Biochemist: The target is thioredoxin from Enterobacterales, with this sequence: MLDHYTVALEQWKGKQVYLNFWSASCGGCLAEMAALDKLSQQYPQDIVVVAINTDPQQVDISPLLAQRNISYPVIRDQLGITQERYQVIGTPTSFMIDRNGKVTELHQGARNEKDLTLLFQQWATGA

The starting minibinder is: SNKRNLESIFQNRDEIIFHLEMIMDMLNDYPDEEDERSFKRLLRKLIKALRESGDPEFRRIGRELERVLREIEGMSNPEDWKRALEEFVRRLRQ

Backbone model:
């Protein structure tokens, strides 16, 4: 039941938000990055990808992001604030948040590029 | 100084605002006592990180937010806590 996951992400209000929790040691997370970046650029008026990094401070994620040319916003959650708010215990974990800030889906685990492509295509056109 | 706390936790003001919005969201939709305790705990954690930052602007923000927290601790209604933080965030966006 997702009724308790209402989000007020003021800076992305009016857009559908794909909130993605990831870590540098998570192979499934890394495998998704290229597809998420491509899809985030394909639907810029409808969907924003926001990635929450769960690695501790000593893990330097900057070279990884630069090497992969990641363009979507990445926020470090070193204090665990966002992880606690969303009760995230593993990565990858993603939340689909509608234009009104309501969480409509929680997904644990990676999706392959075909599944992500279909998901974003349907989500952008079916809003 | 703790290098992990002072140099790389926050890159800019927008990250601070994002975390404040996450903390405020804990008070949405009829918060229970656990939500209220988590709100205060996370806000204190954010304040501590800001006060320990190597960036003077972030230290100033931490001092200001600590004053807001002291005001909140004198309030009994979580809606007032939320409003106090919303006003602080509006000033930060300024």
């Amino acid at each position: 039941m997702l009724d308790h996951y209402t989000v007020a992400l003021e800076q992305w209000k009016g857009k559908q938000v794909y909130l993605n929790f990831w870590s540098a040691s998570c192979g499934g997370c890394l495998a998704e990055m290229a597809a998420l970046d491509k899809l985030s650029q394909q639907y810029p008026q409808d969907i924003v990808v926001v990635a929450i990094n769960t690695d501790p401070q000593q893990v330097d994620i900057s070279p990884l992001l630069a090497q992969r040319n990641i363009s979507y916003p990445v926020i470090r959650d070193q204090l665990g604030i966002t992880q606690e708010r969303y009760q995230v215990i593993g990565t990858p974990t993603s939340f689909m948040i509608d234009r009104n800030g309501k969480v409509t889906e929680l997904h644990q685990g990676a999706r392959n590029e075909k599944d992500l492509t279909l998901l974003f295509q349907q989500w952008a056109t079916g809003a | 100084s703790n290098k992990r706390n002072l140099e790389s936790i926050f890159q800019n003001r927008d990250e601070i605002i994002f975390h404040l919005e996450m903390i405020m969201d804990m008070l949405n939709d009829y918060p229970d006592e656990e939500d209220e305790r988590s709100f205060k705990r996370l806000l204190r954690k954010l304040i501590k990180a800001l006060r320990e930052s190597g960036d003077p602007e972030f230290r100033r923000i931490g001092r200001e937010l600590e004053r807001v927290l002291r005001e909140i601790e004198g309030m009994s209604n979580p809606e007032d806590w939320k409003r106090a933080l919303e006003e602080f965030v509006r000033r930060l966006r300024q």

Structural biologist: All structures and binding effects here are computed, and only experiments could confirm them.

Biochemist: What does p.Ile9Val do in the binder's first helix?

Structural biologist: Predicted binding is about the same, so the parent sequence stays. Ile9 lies against the target's Gln78, whereas the shorter valine meets neighbouring Leu79, apparently an even trade.

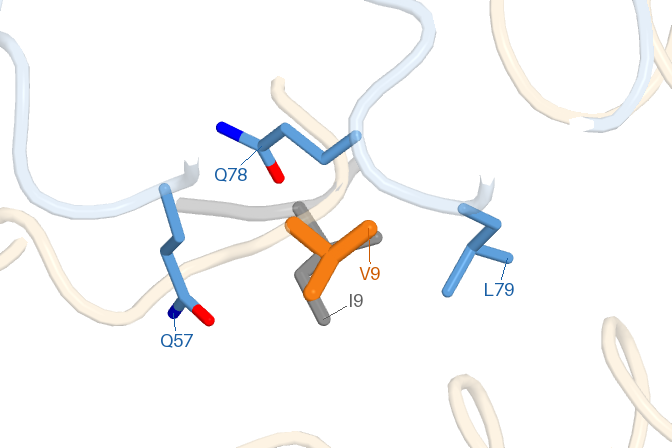
Binder p.Ile9Val near target Gln57, Gln78 and Leu79, with the old side chain gray, the new one orange and target residues blue. Dashes in these pictures mark polar contacts in a single prediction; some don't hold up in repeat predictions, and the text doesn't count them.

Biochemist: And p.Phe18Asp, in the second helix?

Structural biologist: It is predicted to bind worse and is dropped. Phe18 nestles among the target's Trp12, Ile52, Ile75 and Thr82. Aspartate only grazes target Thr6 and Ile75, and the binder shifts. A small, charged group probably cannot replace a ring in this largely hydrophobic patch.

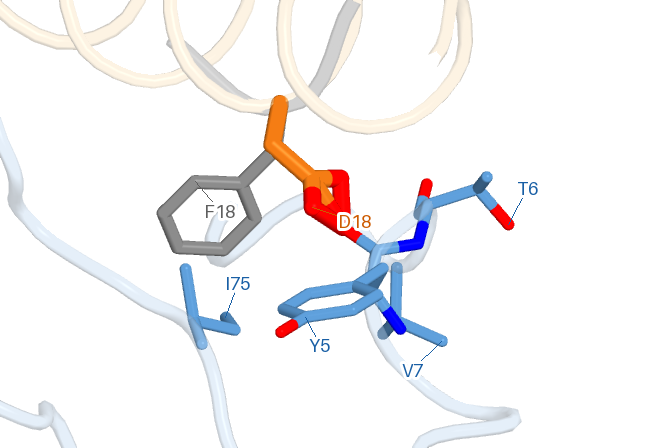
Binder p.Phe18Asp near target Tyr5, Thr6, Val7 and Ile75, with the old binder overlaid on the new pose.

Biochemist: What about p.Ile9His/p.Ile23Leu/p.Asp25Val together?

Structural biologist: The combination is predicted to bind worse, so none is kept. His9 hydrogen-bonds to target Gln78 and touches Leu79, while Leu23 preserves the contact with target Ile81. Val25 still meets target Arg85 but loses aspartate's hydrogen bond to the Ala8 backbone. Binder Phe18 also leaves target Thr82. No single replacement can be blamed.

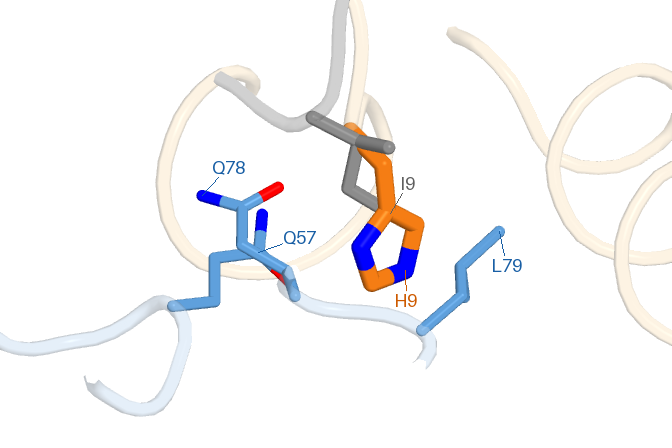
Binder p.Ile9His beside target Gln57, Gln78 and Leu79.

Biochemist: How does p.Leu42Val fare in the third helix?

Structural biologist: Worse binding is predicted, and leucine stays. It rests against Ile81 and Glu84 on a target helix. Valine hardly reaches either, suggesting that side-chain length matters here.

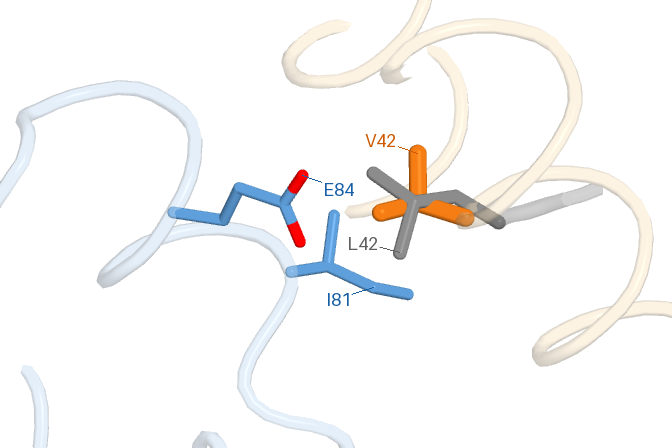
Binder p.Leu42Val opposite target Ile81 and Glu84.

Biochemist: Back in the second helix, what comes of p.His19Phe?

Structural biologist: This is predicted to bind better and becomes the parent sequence. Histidine contacts target Ile81, while phenylalanine also reaches Ile75 and Asp77. Binder Leu46 now meets Ile81 too. A nonpolar ring plausibly suits the two isoleucines better than polar histidine does.

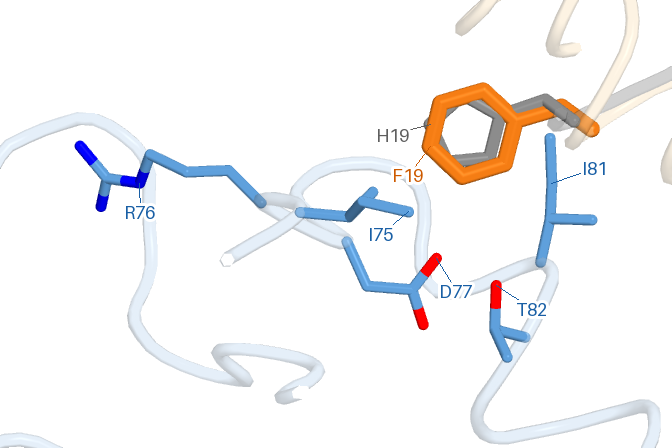
Binder p.His19Phe among target Ile75, Arg76, Asp77, Ile81 and Thr82.

Biochemist: Does p.Leu46Val, in the third helix, change anything?

Structural biologist: Predicted binding hardly moves, and the parent sequence stands. Leucine's contact with target Ile81 gives way to faint ones with Leu79 and Ile81, and binder Phe18 loses target Thr82. Position 46 seems less demanding than position 42.

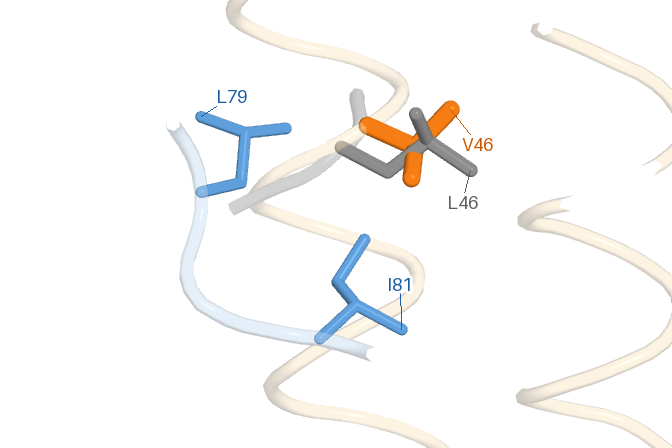
Binder p.Leu46Val near target Leu79 and Ile81.

Biochemist: What happens with p.Phe19Trp?

Structural biologist: It is predicted to bind far worse, so phenylalanine remains. Tryptophan keeps target Ile75, Asp77 and Ile81 and adds Arg76 and Thr82. Elsewhere, binder Asp25 gains a backbone hydrogen bond with target Arg85, and binder Phe10 loses target Leu79. The contacts alone don't explain so large a decline, though the bigger ring may crowd the site.

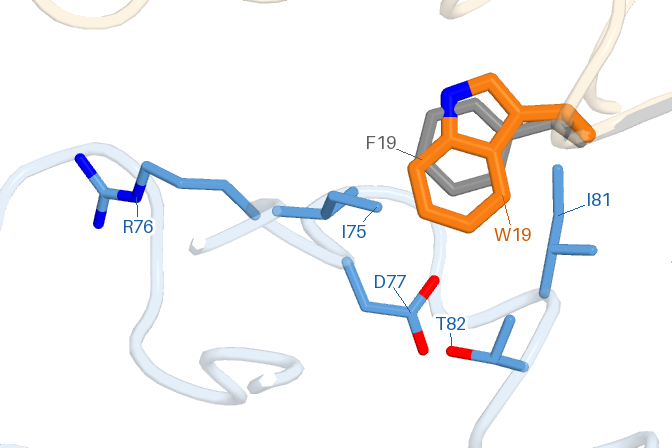
Binder p.Phe19Trp among target Ile75, Arg76, Asp77, Ile81 and Thr82.

Biochemist: And p.Leu6Ile, in the first helix?

Structural biologist: Binding is predicted to be essentially unchanged, and it isn't adopted. Leucine only brushes target Gln57 and isoleucine has no lasting contact, so there seems little to lose.

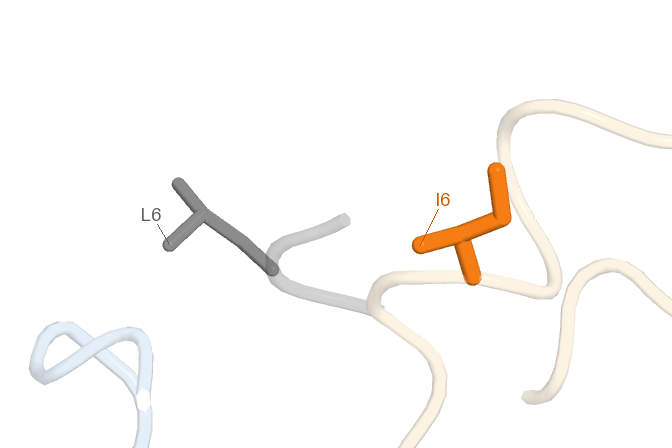
Binder p.Leu6Ile, with the old binder overlaid on the new pose and no target residue close enough to draw.

Biochemist: What does the step p.Ala49Thr give?

Structural biologist: Much the same predicted binding, so alanine stays. Both residues sit against the target's loop residue Leu79 from the third helix. The added bulk and hydroxyl appear tolerated, without benefit.

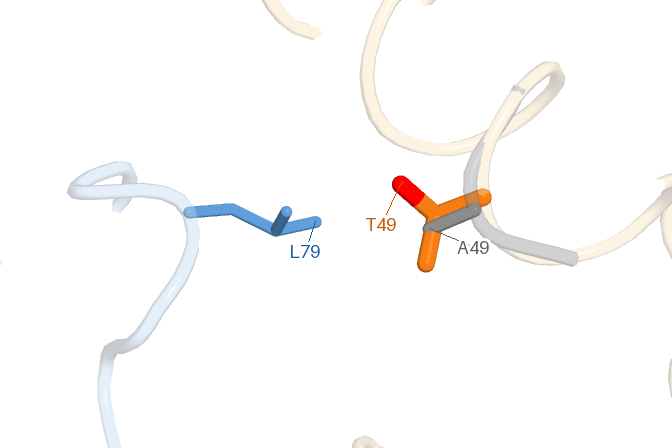
Binder p.Ala49Thr beside target Leu79.

Biochemist: What about reversing a charge in that helix with p.Glu34Arg?

Structural biologist: It is predicted to bind better and joins the parent sequence. Neither residue touches the target consistently, so contacts offer no explanation. Longer-range electrostatics or an effect on the binder's own helix is possible, but speculative.

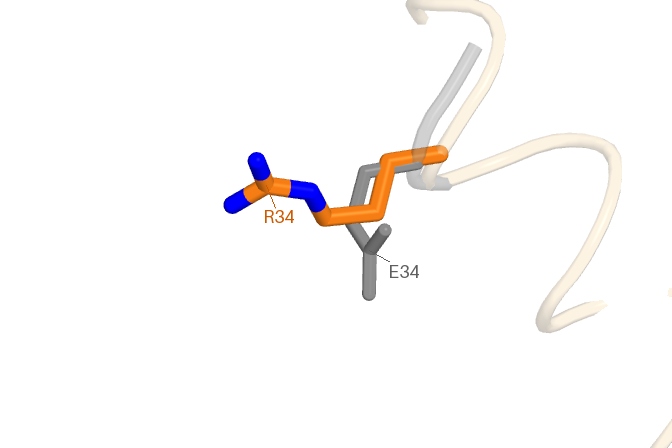
Binder p.Glu34Arg, with no target residue close enough to draw.

Biochemist: With Arg34 present, how does p.Phe19Trp do?

Structural biologist: Again it is predicted to bind far worse and is discarded. Phenylalanine here contacts target Ile75 and Ile81, and tryptophan adds Arg76, Asp77 and Thr82. Touching more residues need not mean fitting better, and the repeat is consistent with a size limit.

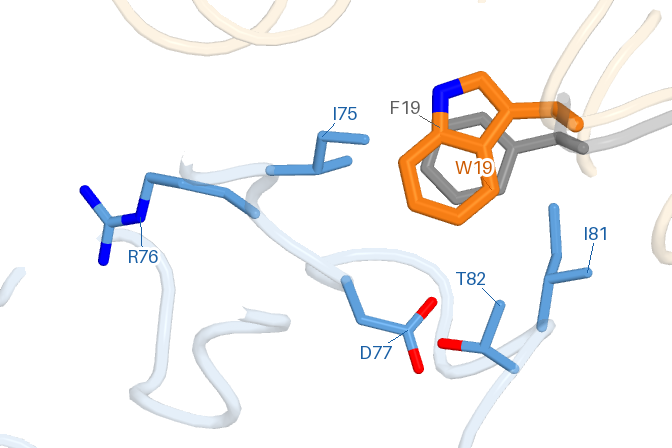
Binder p.Phe19Trp in the Arg34 background, among target Ile75, Arg76, Asp77, Ile81 and Thr82.

Biochemist: And p.Leu6Ala?

Structural biologist: Predicted binding stays about level, and the parent sequence is retained. Alanine gives up leucine's marginal contact with target Gln57. As with isoleucine, this suggests position 6 contributes little.

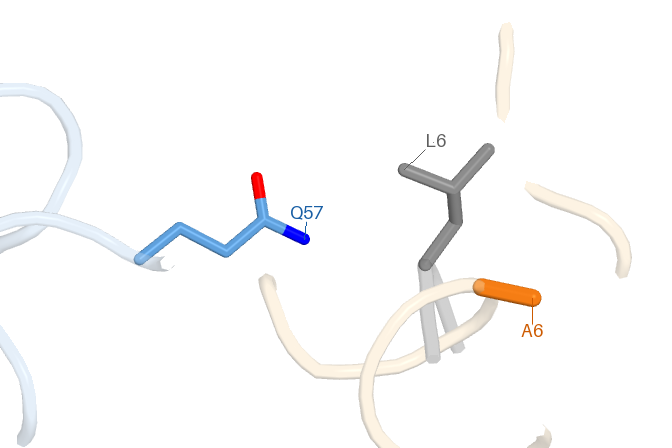
Binder p.Leu6Ala near target Gln57.

Biochemist: What follows from p.Ile23Lys, in the second helix?

Structural biologist: Far worse binding is predicted, and it is set aside. Ile23 lies against target Ile81, but with lysine the complex has no reliable predicted arrangement, so new contacts can't be read. Putting a charge against that hydrophobic side chain is a likely cause.

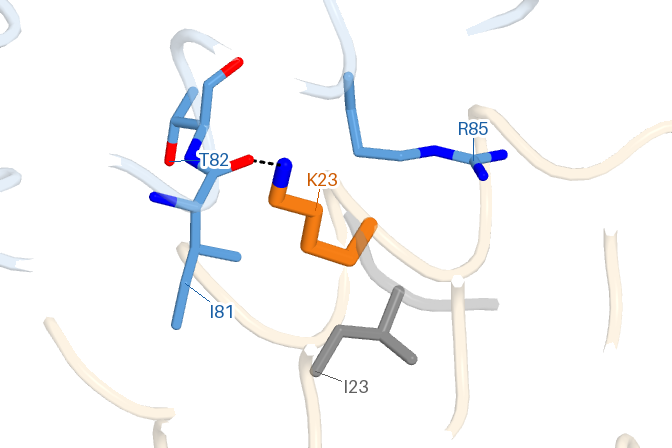
Binder p.Ile23Lys with target Ile81, Thr82 and Arg85.

Biochemist: And next door, p.Met22Glu?

Structural biologist: That is predicted to bind worse, so methionine stays. It fits against Thr82, Arg85 and Tyr86 on the target helix. Glutamate exchanges those contacts for a salt bridge with Arg85, and binder Phe18 loses target Thr82. The ion pair probably cannot repay the lost packing.

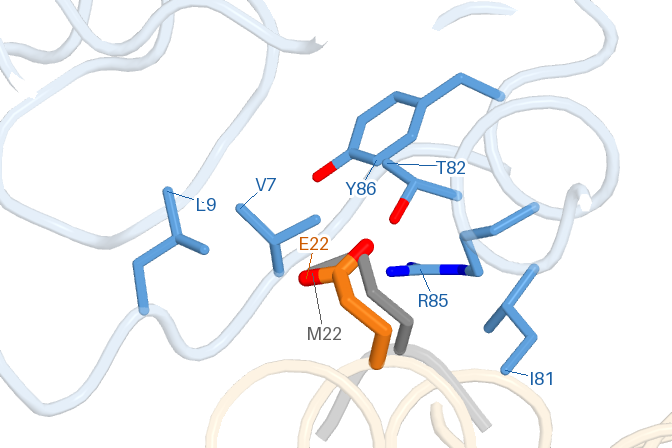
Binder p.Met22Glu near target Val7, Leu9, Ile81, Thr82, Arg85 and Tyr86.

Biochemist: How about p.Asp14Ala/p.Met22Val/p.Met26Phe, all in the second helix?

Structural biologist: Together they are predicted to bind better, and all enter the parent sequence. Ala14, like aspartate, only skims target Gln11. Val22 keeps target Arg85 and trades Thr82 and Tyr86 for Ile81. Phe26 retains methionine's contact with Arg85 and adds Glu84, while binder Asp25 gains a backbone hydrogen bond with Arg85. Aromatic rings often pair well with arginine, but this step cannot assign individual credit.

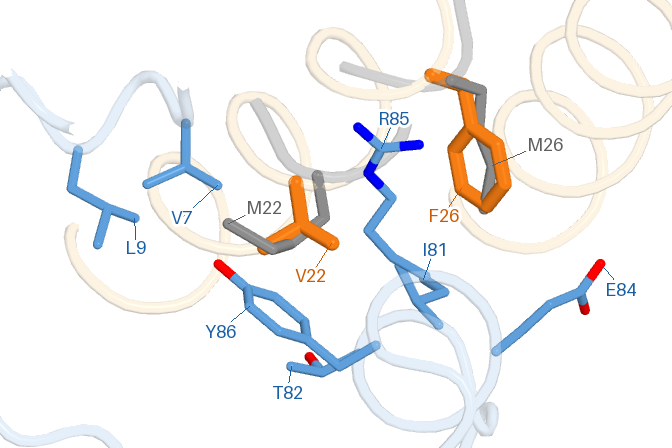
Binder p.Met22Val/p.Met26Phe near target Val7, Leu9, Ile81, Thr82, Glu84, Arg85 and Tyr86.

Biochemist: What does p.Asp25Gly do?

Structural biologist: It is predicted to bind better and is carried forward. Aspartate touches target Val7 and Arg85 and hydrogen-bonds to the Ala8 backbone. Glycine keeps only the backbone hydrogen bond with Arg85, and binder Phe26 loses target Glu84. Those losses don't explain the gain. Perhaps removing the side chain relieves crowding or the cost of burying a charge.

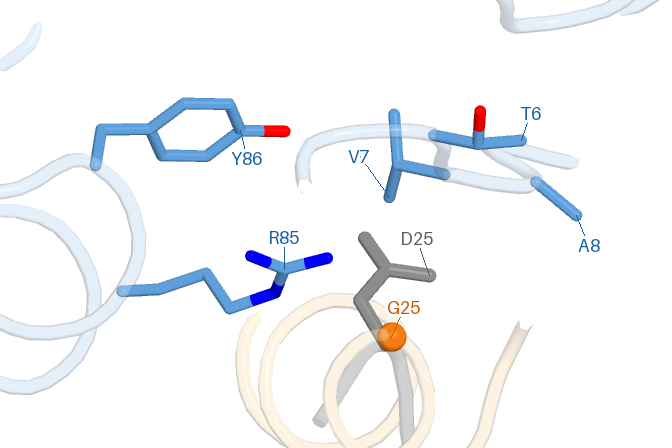
Binder p.Asp25Gly near target Thr6, Val7, Ala8, Arg85 and Tyr86.

Biochemist: Which design comes out best overall?

Structural biologist: The one carrying p.Asp14Ala/p.His19Phe/p.Met22Val/p.Asp25Gly/p.Met26Phe/p.Glu34Arg. It is predicted to bind far better than the start, with a confidently modelled interface.

Its sequence is: SNKRNLESIFQNRAEIIFFLEVIMGFLNDYPDERDERSFKRLLRKLIKALRESGDPEFRRIGRELERVLREIEGMSNPEDWKRALEEFVRRLRQ

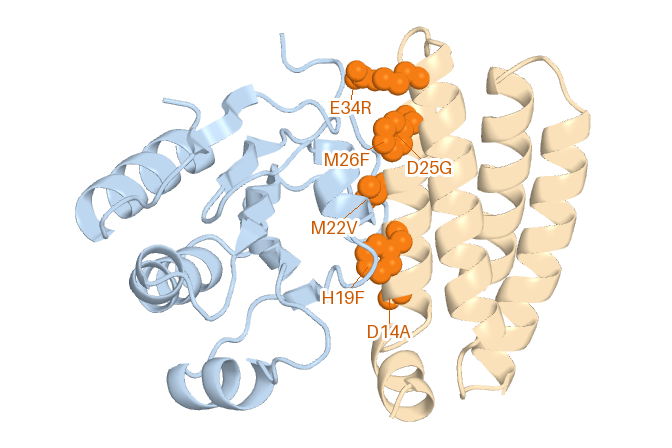
The final complex, with the target pale blue, the binder pale orange and side chains that differ from the start as orange spheres.

Biochemist: So what does this target want from a binder?

Structural biologist: The predictions favor a hydrophobic core presented by the binder's second and third helices. Phe18 fills the patch around target Trp12, Ile52, Ile75 and Thr82. Phe19 spans target Ile75 and Ile81, while nonpolar Ile23 and full-length Leu42 also cover Ile81.

Around target Arg85, they favor Gly25 with its backbone hydrogen bond, plus Val22 and Phe26, though that pair is supported only in combination with Ala14. Binder Arg41 forms a salt bridge with target Glu84, and binder Lys45 hydrogen-bonds to the target's Leu79 backbone, but neither is varied here. Arg34 is favored for unclear reasons, and binder positions 6, 9, 46 and 49 tolerate modest changes.

The predictions argue against aspartate at binder position 18, glutamate at 22, lysine at 23, shortening Leu42 to valine and enlarging Phe19 to tryptophan.